The target is a PKD domain-containing protein from Bacteroidota.

Target sequence: MNNIHRLEFQELKLIYLENYNYLEMHKRITSKSLRFIMGFMIIFTLSCEEDKPLNPDPNIFTPIASFDYTMQILENIVRVSFINTSQNADVYLWDFGDGTTSTQVSPVKDYPRPIAKPKSYNVVLTAFDTVNDTYNRTSTTLLLEP

Starting minibinder sequence: QDMVAKFMAFMRKIRDVDDKTAEKMFKKFMKKNGKGQSPSTKKDYKKIFEAIMKKRRERRKKKQQQ

Here is the predicted structure of the unmutated complex.
């Protein structure tokens, strides 16, 4: 057994005995791991684990996500042509509400035509500003009739 | 949280990570968070990841030349 292991055992005993009163409020006493945990807890509280917006400063232009659309009802599908009217953005993600997406600026989406009753899809456009690492989004519920 | 919010939180977390490591982390992110997404949706998130990383590289190169 080398001298490093012997000193660690003696330090562990000392820490346990002397820190008993110090850690009365803490019912779990561990050696060096507890010191690291306490140090990390201080860092965590000062750093905050929250995901803050990249741009809380109102002097930076925030993206505006915006779109219009037209519908063409065909025999077995409803063809929706989206028109992107977003501002201050350079990359886009469309979520069509059926588990599919697109990165086109102004996509065309074909939905199955409903058979018995109306079907709705929640369409979400996310507009990214990749320069300032910000984004915004907007949504519309499309109601498709049989 | 929804997938777009998770993705953007991830992209902000890796802002200072080198490109090679960022790509590995993105693959892990999609394995964990992309379950239940269609193959086309996963492809689109990959496209957006690559677009953002390209813009970040361009900004780094421009700043180094100034």
């Amino acid at each position: 057994m080398n001298n490093i292991h012997r000193l660690e055992f003696q330090e562990l005993k000392l820490i346990y005995l002397e820190n008993y009163n110090y850690l009365e409020m803490h019912k779990r006493i561990t050696s060096k791991s507890l010191r690291f945990i306490m140090g990390f807890m201080i860092i965590f509280t000062l750093s905050c684990e929250e995901d803050k917006p990249l741009n809380p400063d109102p002097n930076i232009f925030t993206p505006i996500a915006s779109f219009d659309y037209t519908m063409q009802i065909l025999e077995n599908i409803v063809r929706v042509s989206f028109i992107n009217t977003s501002q201050n953005a350079d990359v886009y993600l469309w979520d069509f509400g059926d588990g599919t997406t697109s990165t086109q600026v102004s996509p065309v989406k074909d939905y199955p035509r409903p058979i018995a009753k109306p079907k709705s899809y929640n369409v979400v456009l996310t507009a990214f500003d990749t320069v300032n690492d910000t984004y915004n989004r907007t949504s519309t519920t499309l109601l498709l009739e049989p | 949280q929804d997938m777009v919010a998770k993705f953007m939180a991830f992209m902000r977390k890796i802002r200072d990570v080198d490109d090679k490591t960022a790509e590995k982390m993105f693959k892990k992110f999609m394995k964990k968070n992309g379950k239940g997404q269609s193959p086309s949706t996963k492809k689109d998130y990959k496209k957006i990841f690559e677009a953002i990383m390209k813009k970040r590289r361009e900004r780094r190169k421009k700043k180094q030349q100034q």

All structures and effects on binding described here are computational predictions, not measurements.

The first design mutates isoleucine 48 to leucine in the binder's third helix, where the isoleucine rests against target residues Val91, Leu93, Thr103 and Phe128. In this binder, the mutation is not predicted to alter binding appreciably. Leucine loses Val91 but keeps the other partners, suggesting that a similarly sized aliphatic side chain suffices. Only improvements are carried forward, so the starting sequence remains the running best.

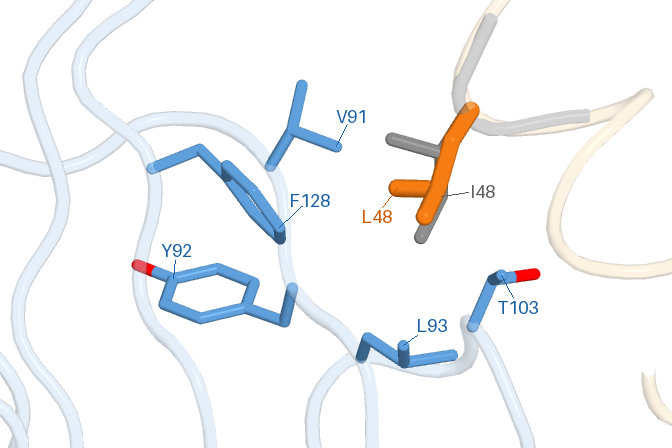
Isoleucine 48 (gray) to leucine (orange), with target residues Val91, Tyr92, Leu93, Thr103 and Phe128 in blue. Only one of the repeated predictions is pictured each time, with dashes for its possible hydrogen bonds; the text counts only contacts that most of the models share.

The next design changes methionine 8 to serine, at a first-helix position lying against the target's Phe128 and Tyr135. Put simply, the modelled binder sticks much as before. Serine retains only Tyr135, but binder Phe7 now meets Phe128 and may compensate.

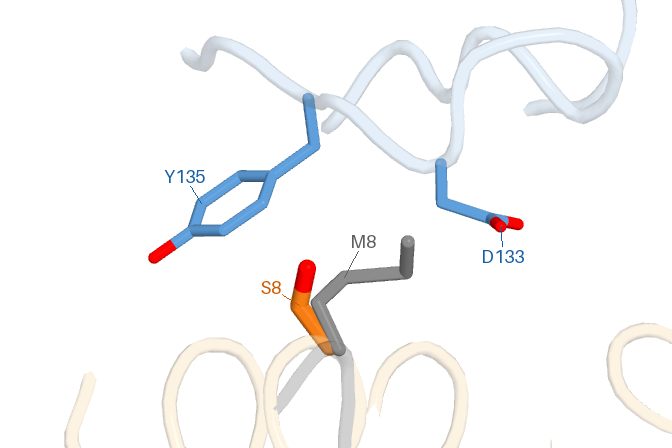
Methionine 8 to serine, near target Asp133 and Tyr135.

In the third helix, lysine 47 to tryptophan replaces a residue that only grazes target Thr103. With this mutation, the binder ends up with about the same predicted affinity. Tryptophan leans on Thr103 and the pose shifts: binder Ser40 gains a hydrogen bond to target Thr101, while binder Lys55 leaves target Thr130. Such gains and losses probably cancel.

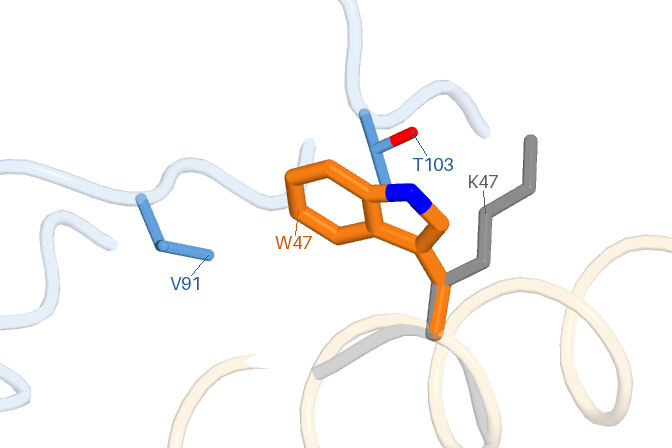
Lysine 47 to tryptophan, with target Val91 and Thr103.

Isoleucine 48 to phenylalanine places a ring where the binder touches target Val91, Leu93, Thr103 and Phe128. Here, the mutation reduces predicted binding. The ring exchanges Thr103 for target Tyr92 and Thr126, the binder moves, and its Asp44 loses a hydrogen bond to the backbone of target Ser102. Since leucine is tolerated, bulk is the likely difficulty.

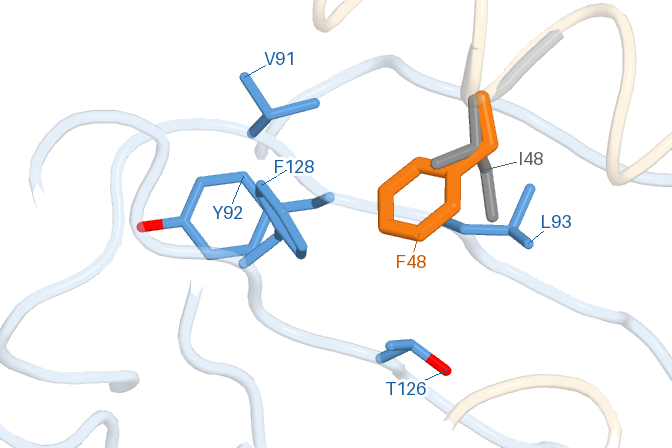
Isoleucine 48 to phenylalanine, among target Val91, Tyr92, Leu93, Thr126 and Phe128.

Arginine 15 to tyrosine alters a binder loop residue that forms a salt bridge with target Asp133. In short, the change is expected to make the binder stick less tightly. Tyrosine still touches Asp133, which suggests that contact alone cannot replace the positive charge.

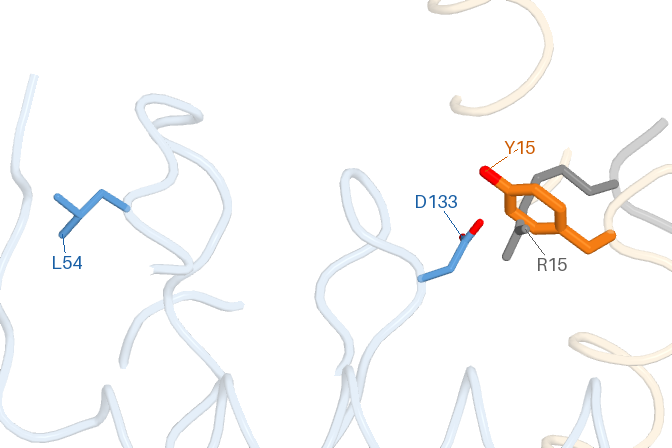
Arginine 15 to tyrosine, with target Leu54 and Asp133.

Aspartate 44 to valine replaces a third-helix residue that lies along the target loop from Thr101 to Thr103, hydrogen bonding to Thr101 and the Ser102 backbone. As for the prediction, the binder ends up binding about as well as before. Valine gives up the loop for target Leu93, and this hydrophobic contact may offset the missing hydrogen bonds.

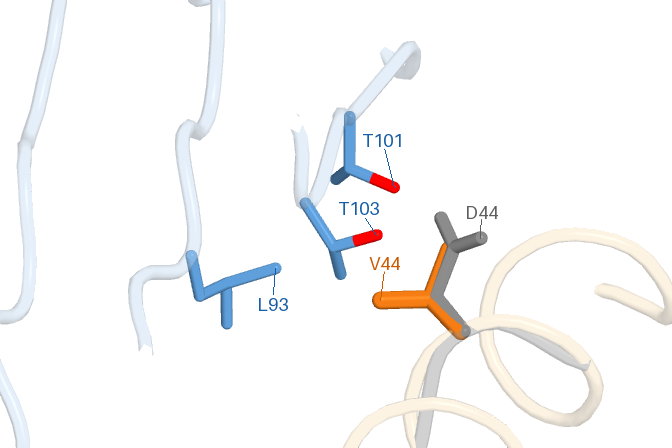
Aspartate 44 to valine, with target Leu93, Thr101 and Thr103.

One design combines arginine 12 to methionine in the first helix with threonine 41 to glutamine and isoleucine 52 to histidine in the third. On the target, the arginine brushes Tyr135, the threonine touches Thr101 and hydrogen bonds to the Gly99 backbone, and the isoleucine meets Thr130. In this binder, the combination lowers computed affinity. Met12 finds no stable partner, Gln41 preserves the threonine's contacts, and His52 adds hydrogen bonds to target Asp133 and the Thr130 backbone. Binder Arg56 and Arg59 lose their respective bonds to those same groups, so histidine may compete with them, although no mutation is isolated.

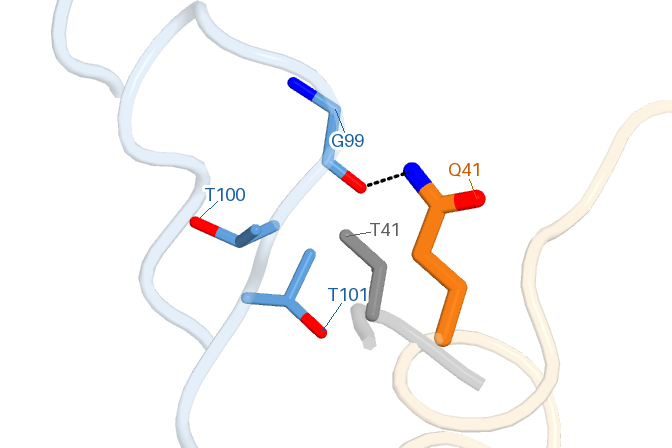
Threonine 41 to glutamine, beside target Gly99, Thr100 and Thr101.

Near the binder's amino terminus, aspartate 2 to proline replaces a loop residue salt-bridged to target Arg137. Simply stated, the binder is predicted to hold on much as before. Proline makes no lasting contact, but the shifted pose brings binder Ile52 and Lys55 against target Val91, perhaps balancing the loss.

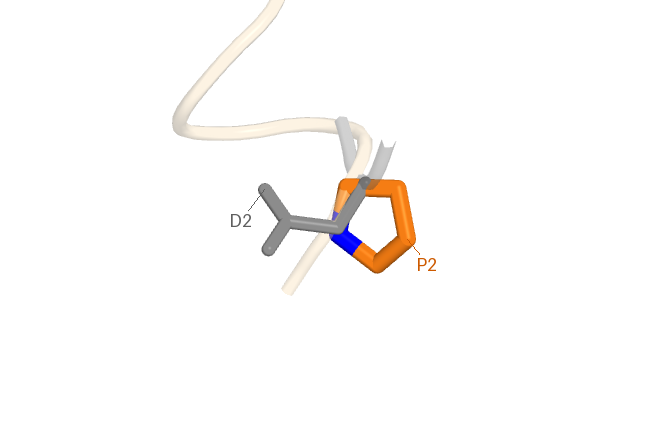
Aspartate 2 to proline, with no target residue close enough to be drawn.

Aspartate 44 to phenylalanine revisits the binder residue hydrogen bonded to target Thr101 and Ser102. With this substitution, the modelled binder ends up binding worse. The ring touches target Leu93, Thr101 and Ser102 without hydrogen bonding, and binder Ile48 loses target Val91. Valine forfeits the same bonds without evident cost, so the ring's size is the more plausible cause.

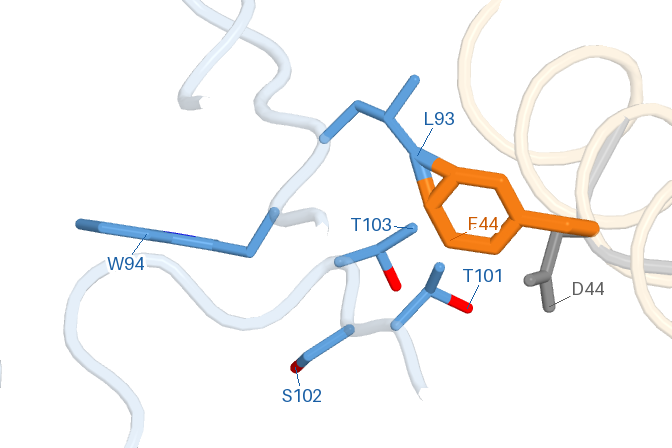
Aspartate 44 to phenylalanine, with target Leu93, Trp94, Thr101, Ser102 and Thr103.

Arginine 15 to leucine puts an aliphatic side chain at the binder loop position paired with target Asp133. In this binder, the mutation weakens predicted binding. Leucine has no persistent contact with the target, and together with the tyrosine result this points to a need for the salt bridge.

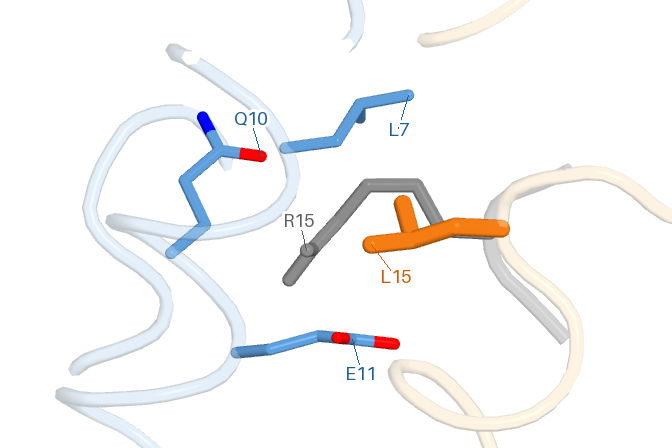
Arginine 15 to leucine, with target Leu7, Gln10 and Glu11.

Another design joins aspartate 2 to valine, valine 4 to tryptophan and aspartate 44 to phenylalanine. The original residues engage target Arg137, Thr126 and the Thr101 loop, respectively, with Val4 contributing from the first helix. Put simply, these mutations are expected to loosen the binder's hold. In an altered pose, Val2 and Trp4 reach target Glu11, Trp4 also meets target Phe128, and Phe44 touches only target Leu93. Phe44 is unfavorable alone and may explain the decline, leaving the other mutations' effects unknown.

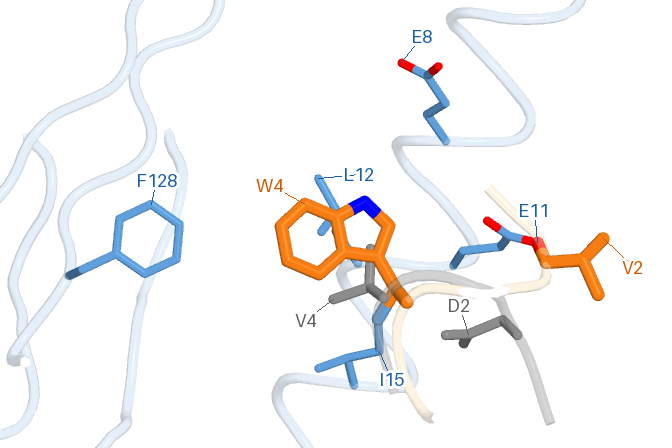
Valine 4 to tryptophan and aspartate 2 to valine, with target Glu8, Glu11, Leu12, Ile15 and Phe128.

Threonine 41 to valine removes the hydroxyl from a binder residue that touches target Thr101 and bonds to the Gly99 backbone. As for this change, computed binding ends up about the same. The similarly shaped valine keeps Thr101 but loses the hydrogen bond, which therefore appears dispensable.

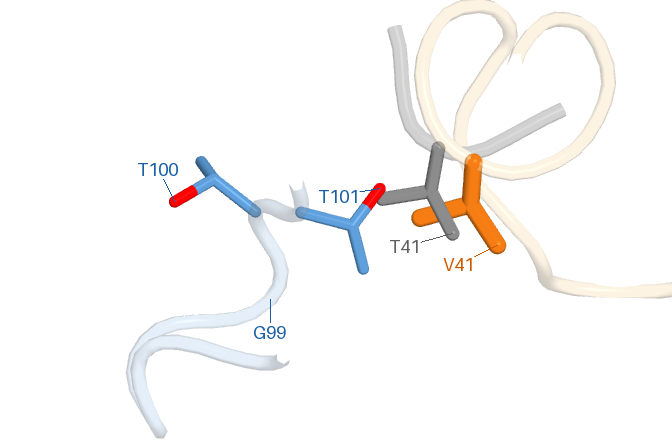
Threonine 41 to valine, beside target Gly99, Thr100 and Thr101.

Methionine 8 to tyrosine, arginine 12 to histidine and isoleucine 52 to leucine are made together. On the target, the methionine contacts Phe128 and Tyr135, the arginine skims Tyr135, and the isoleucine touches Thr130. Here, the set reduces predicted binding. Tyr8 keeps both aromatic partners, His12 has no stable contact, and Leu52 adds Phe128. Binder Asp2 loses its salt bridge to target Arg137, but that loss is tolerated in the proline design, so the contacts do not clearly explain the result.

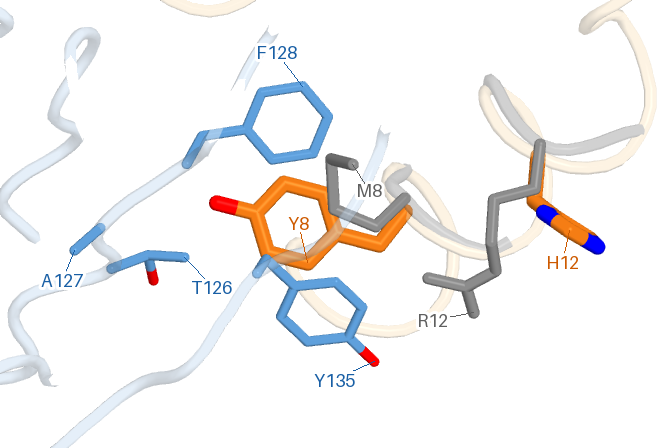
Methionine 8 to tyrosine and arginine 12 to histidine, with target Thr126, Ala127, Phe128 and Tyr135.

Arginine 56 to threonine shortens a third-helix residue that forms a salt bridge with target Asp133. In short, the modelled binder sticks less tightly. Threonine makes no sustained contact, the pose changes, and binder Lys55 leaves target Thr130. The side chain is probably too short to engage Asp133.

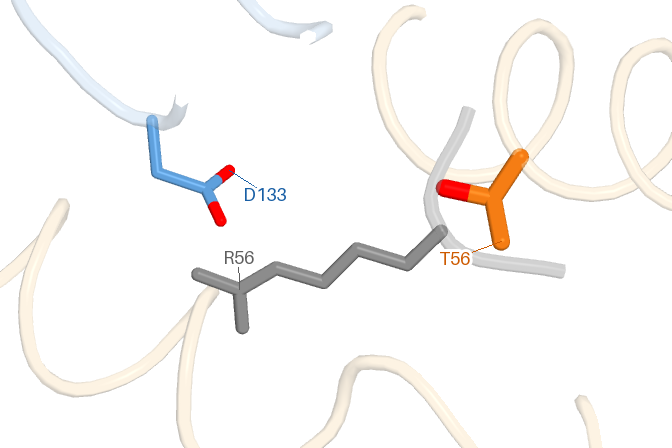
Arginine 56 to threonine, with target Asp133.

Serine 38 to threonine adds a methyl group to a binder loop residue that scarcely reaches target Gly99. With this mutation, the binder is predicted to bind far better, and the design becomes the running best. Threonine nestles against Gly99 and hydrogen bonds to its backbone. As the pose adjusts, binder Ser40 forms hydrogen bonds with target Thr101, and binder Arg12 meets target Asp133. The branched side chain may steady the binder loop in a shape that complements the target's.

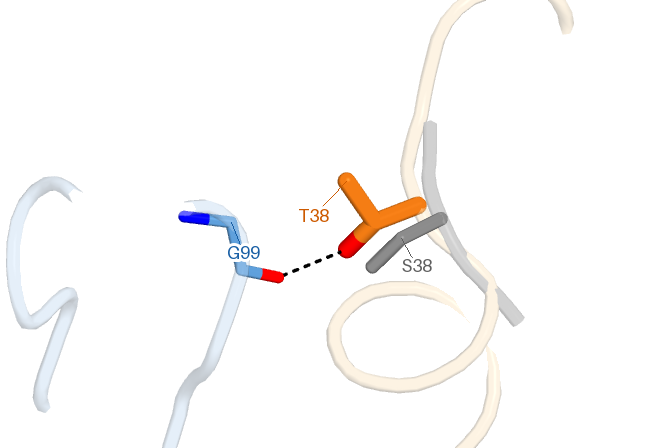
Serine 38 to threonine, beside target Gly99.

With Thr38 retained, a further design mutates aspartate 44 to serine, isoleucine 52 to phenylalanine and arginine 56 to tyrosine, all in the third helix. On the target, the aspartate contacts Leu93 and the loop from Thr101 to Thr103, the isoleucine touches Thr130, and the arginine pairs with Asp133. In this binder, the combination boosts predicted binding and becomes the running best. The pose shifts, with Ser44 keeping only a hydrogen bond to Thr101 and Tyr56 lying against Asp133 and hydrogen bonding to it. Phe52 spans Thr130 and target Phe128, which binder Phe7 also reaches. Added aromatic contact may help, and tyrosine seems to have the reach that threonine lacks, but no single mutation can be credited.

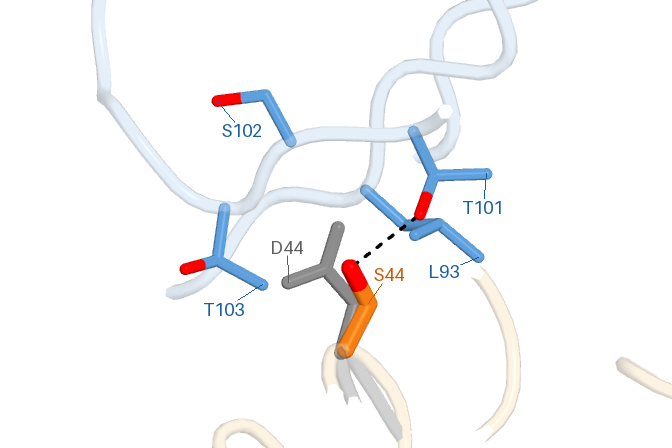
Aspartate 44 to serine, with target Leu93, Thr101, Ser102 and Thr103.

This design, carrying Thr38, Ser44, Phe52 and Tyr56, is the best overall. It is predicted to bind far better than the starting sequence, and its interface is modelled with confidence.

Final sequence: QDMVAKFMAFMRKIRDVDDKTAEKMFKKFMKKNGKGQTPSTKKSYKKIFEAFMKKYRERRKKKQQQ

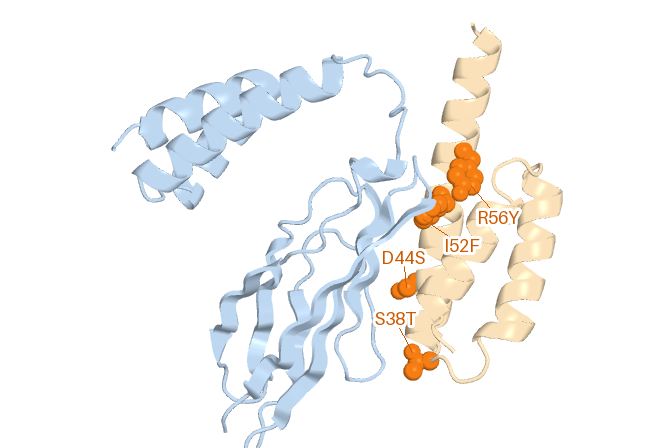
The final complex, with the target in pale blue, the binder in pale orange and side chains that differ from the start as orange spheres.

Taken together, the predictions favor a binder that covers the target's strand residues Val91, Leu93, Phe128 and Tyr135 with nonpolar side chains. A medium-sized aliphatic residue suits binder position 48, supported by Val4, Phe7, Met8, Tyr45 and Phe52. Along the target loop from Gly99 to Thr103, they favor small hydrogen-bonding residues, most clearly threonine at binder position 38, accompanied by serines at 40 and 44. Target Asp133 appears to call for long polar partners, namely arginine at binder position 15 and arginine or, in the final combination, tyrosine at 56. Binder positions 2, 8, 41 and 47 each tolerate the one substitution tried there alone. The predictions argue against phenylalanine at 44 or 48, loss of the positive charge at 15, and a short side chain at 56.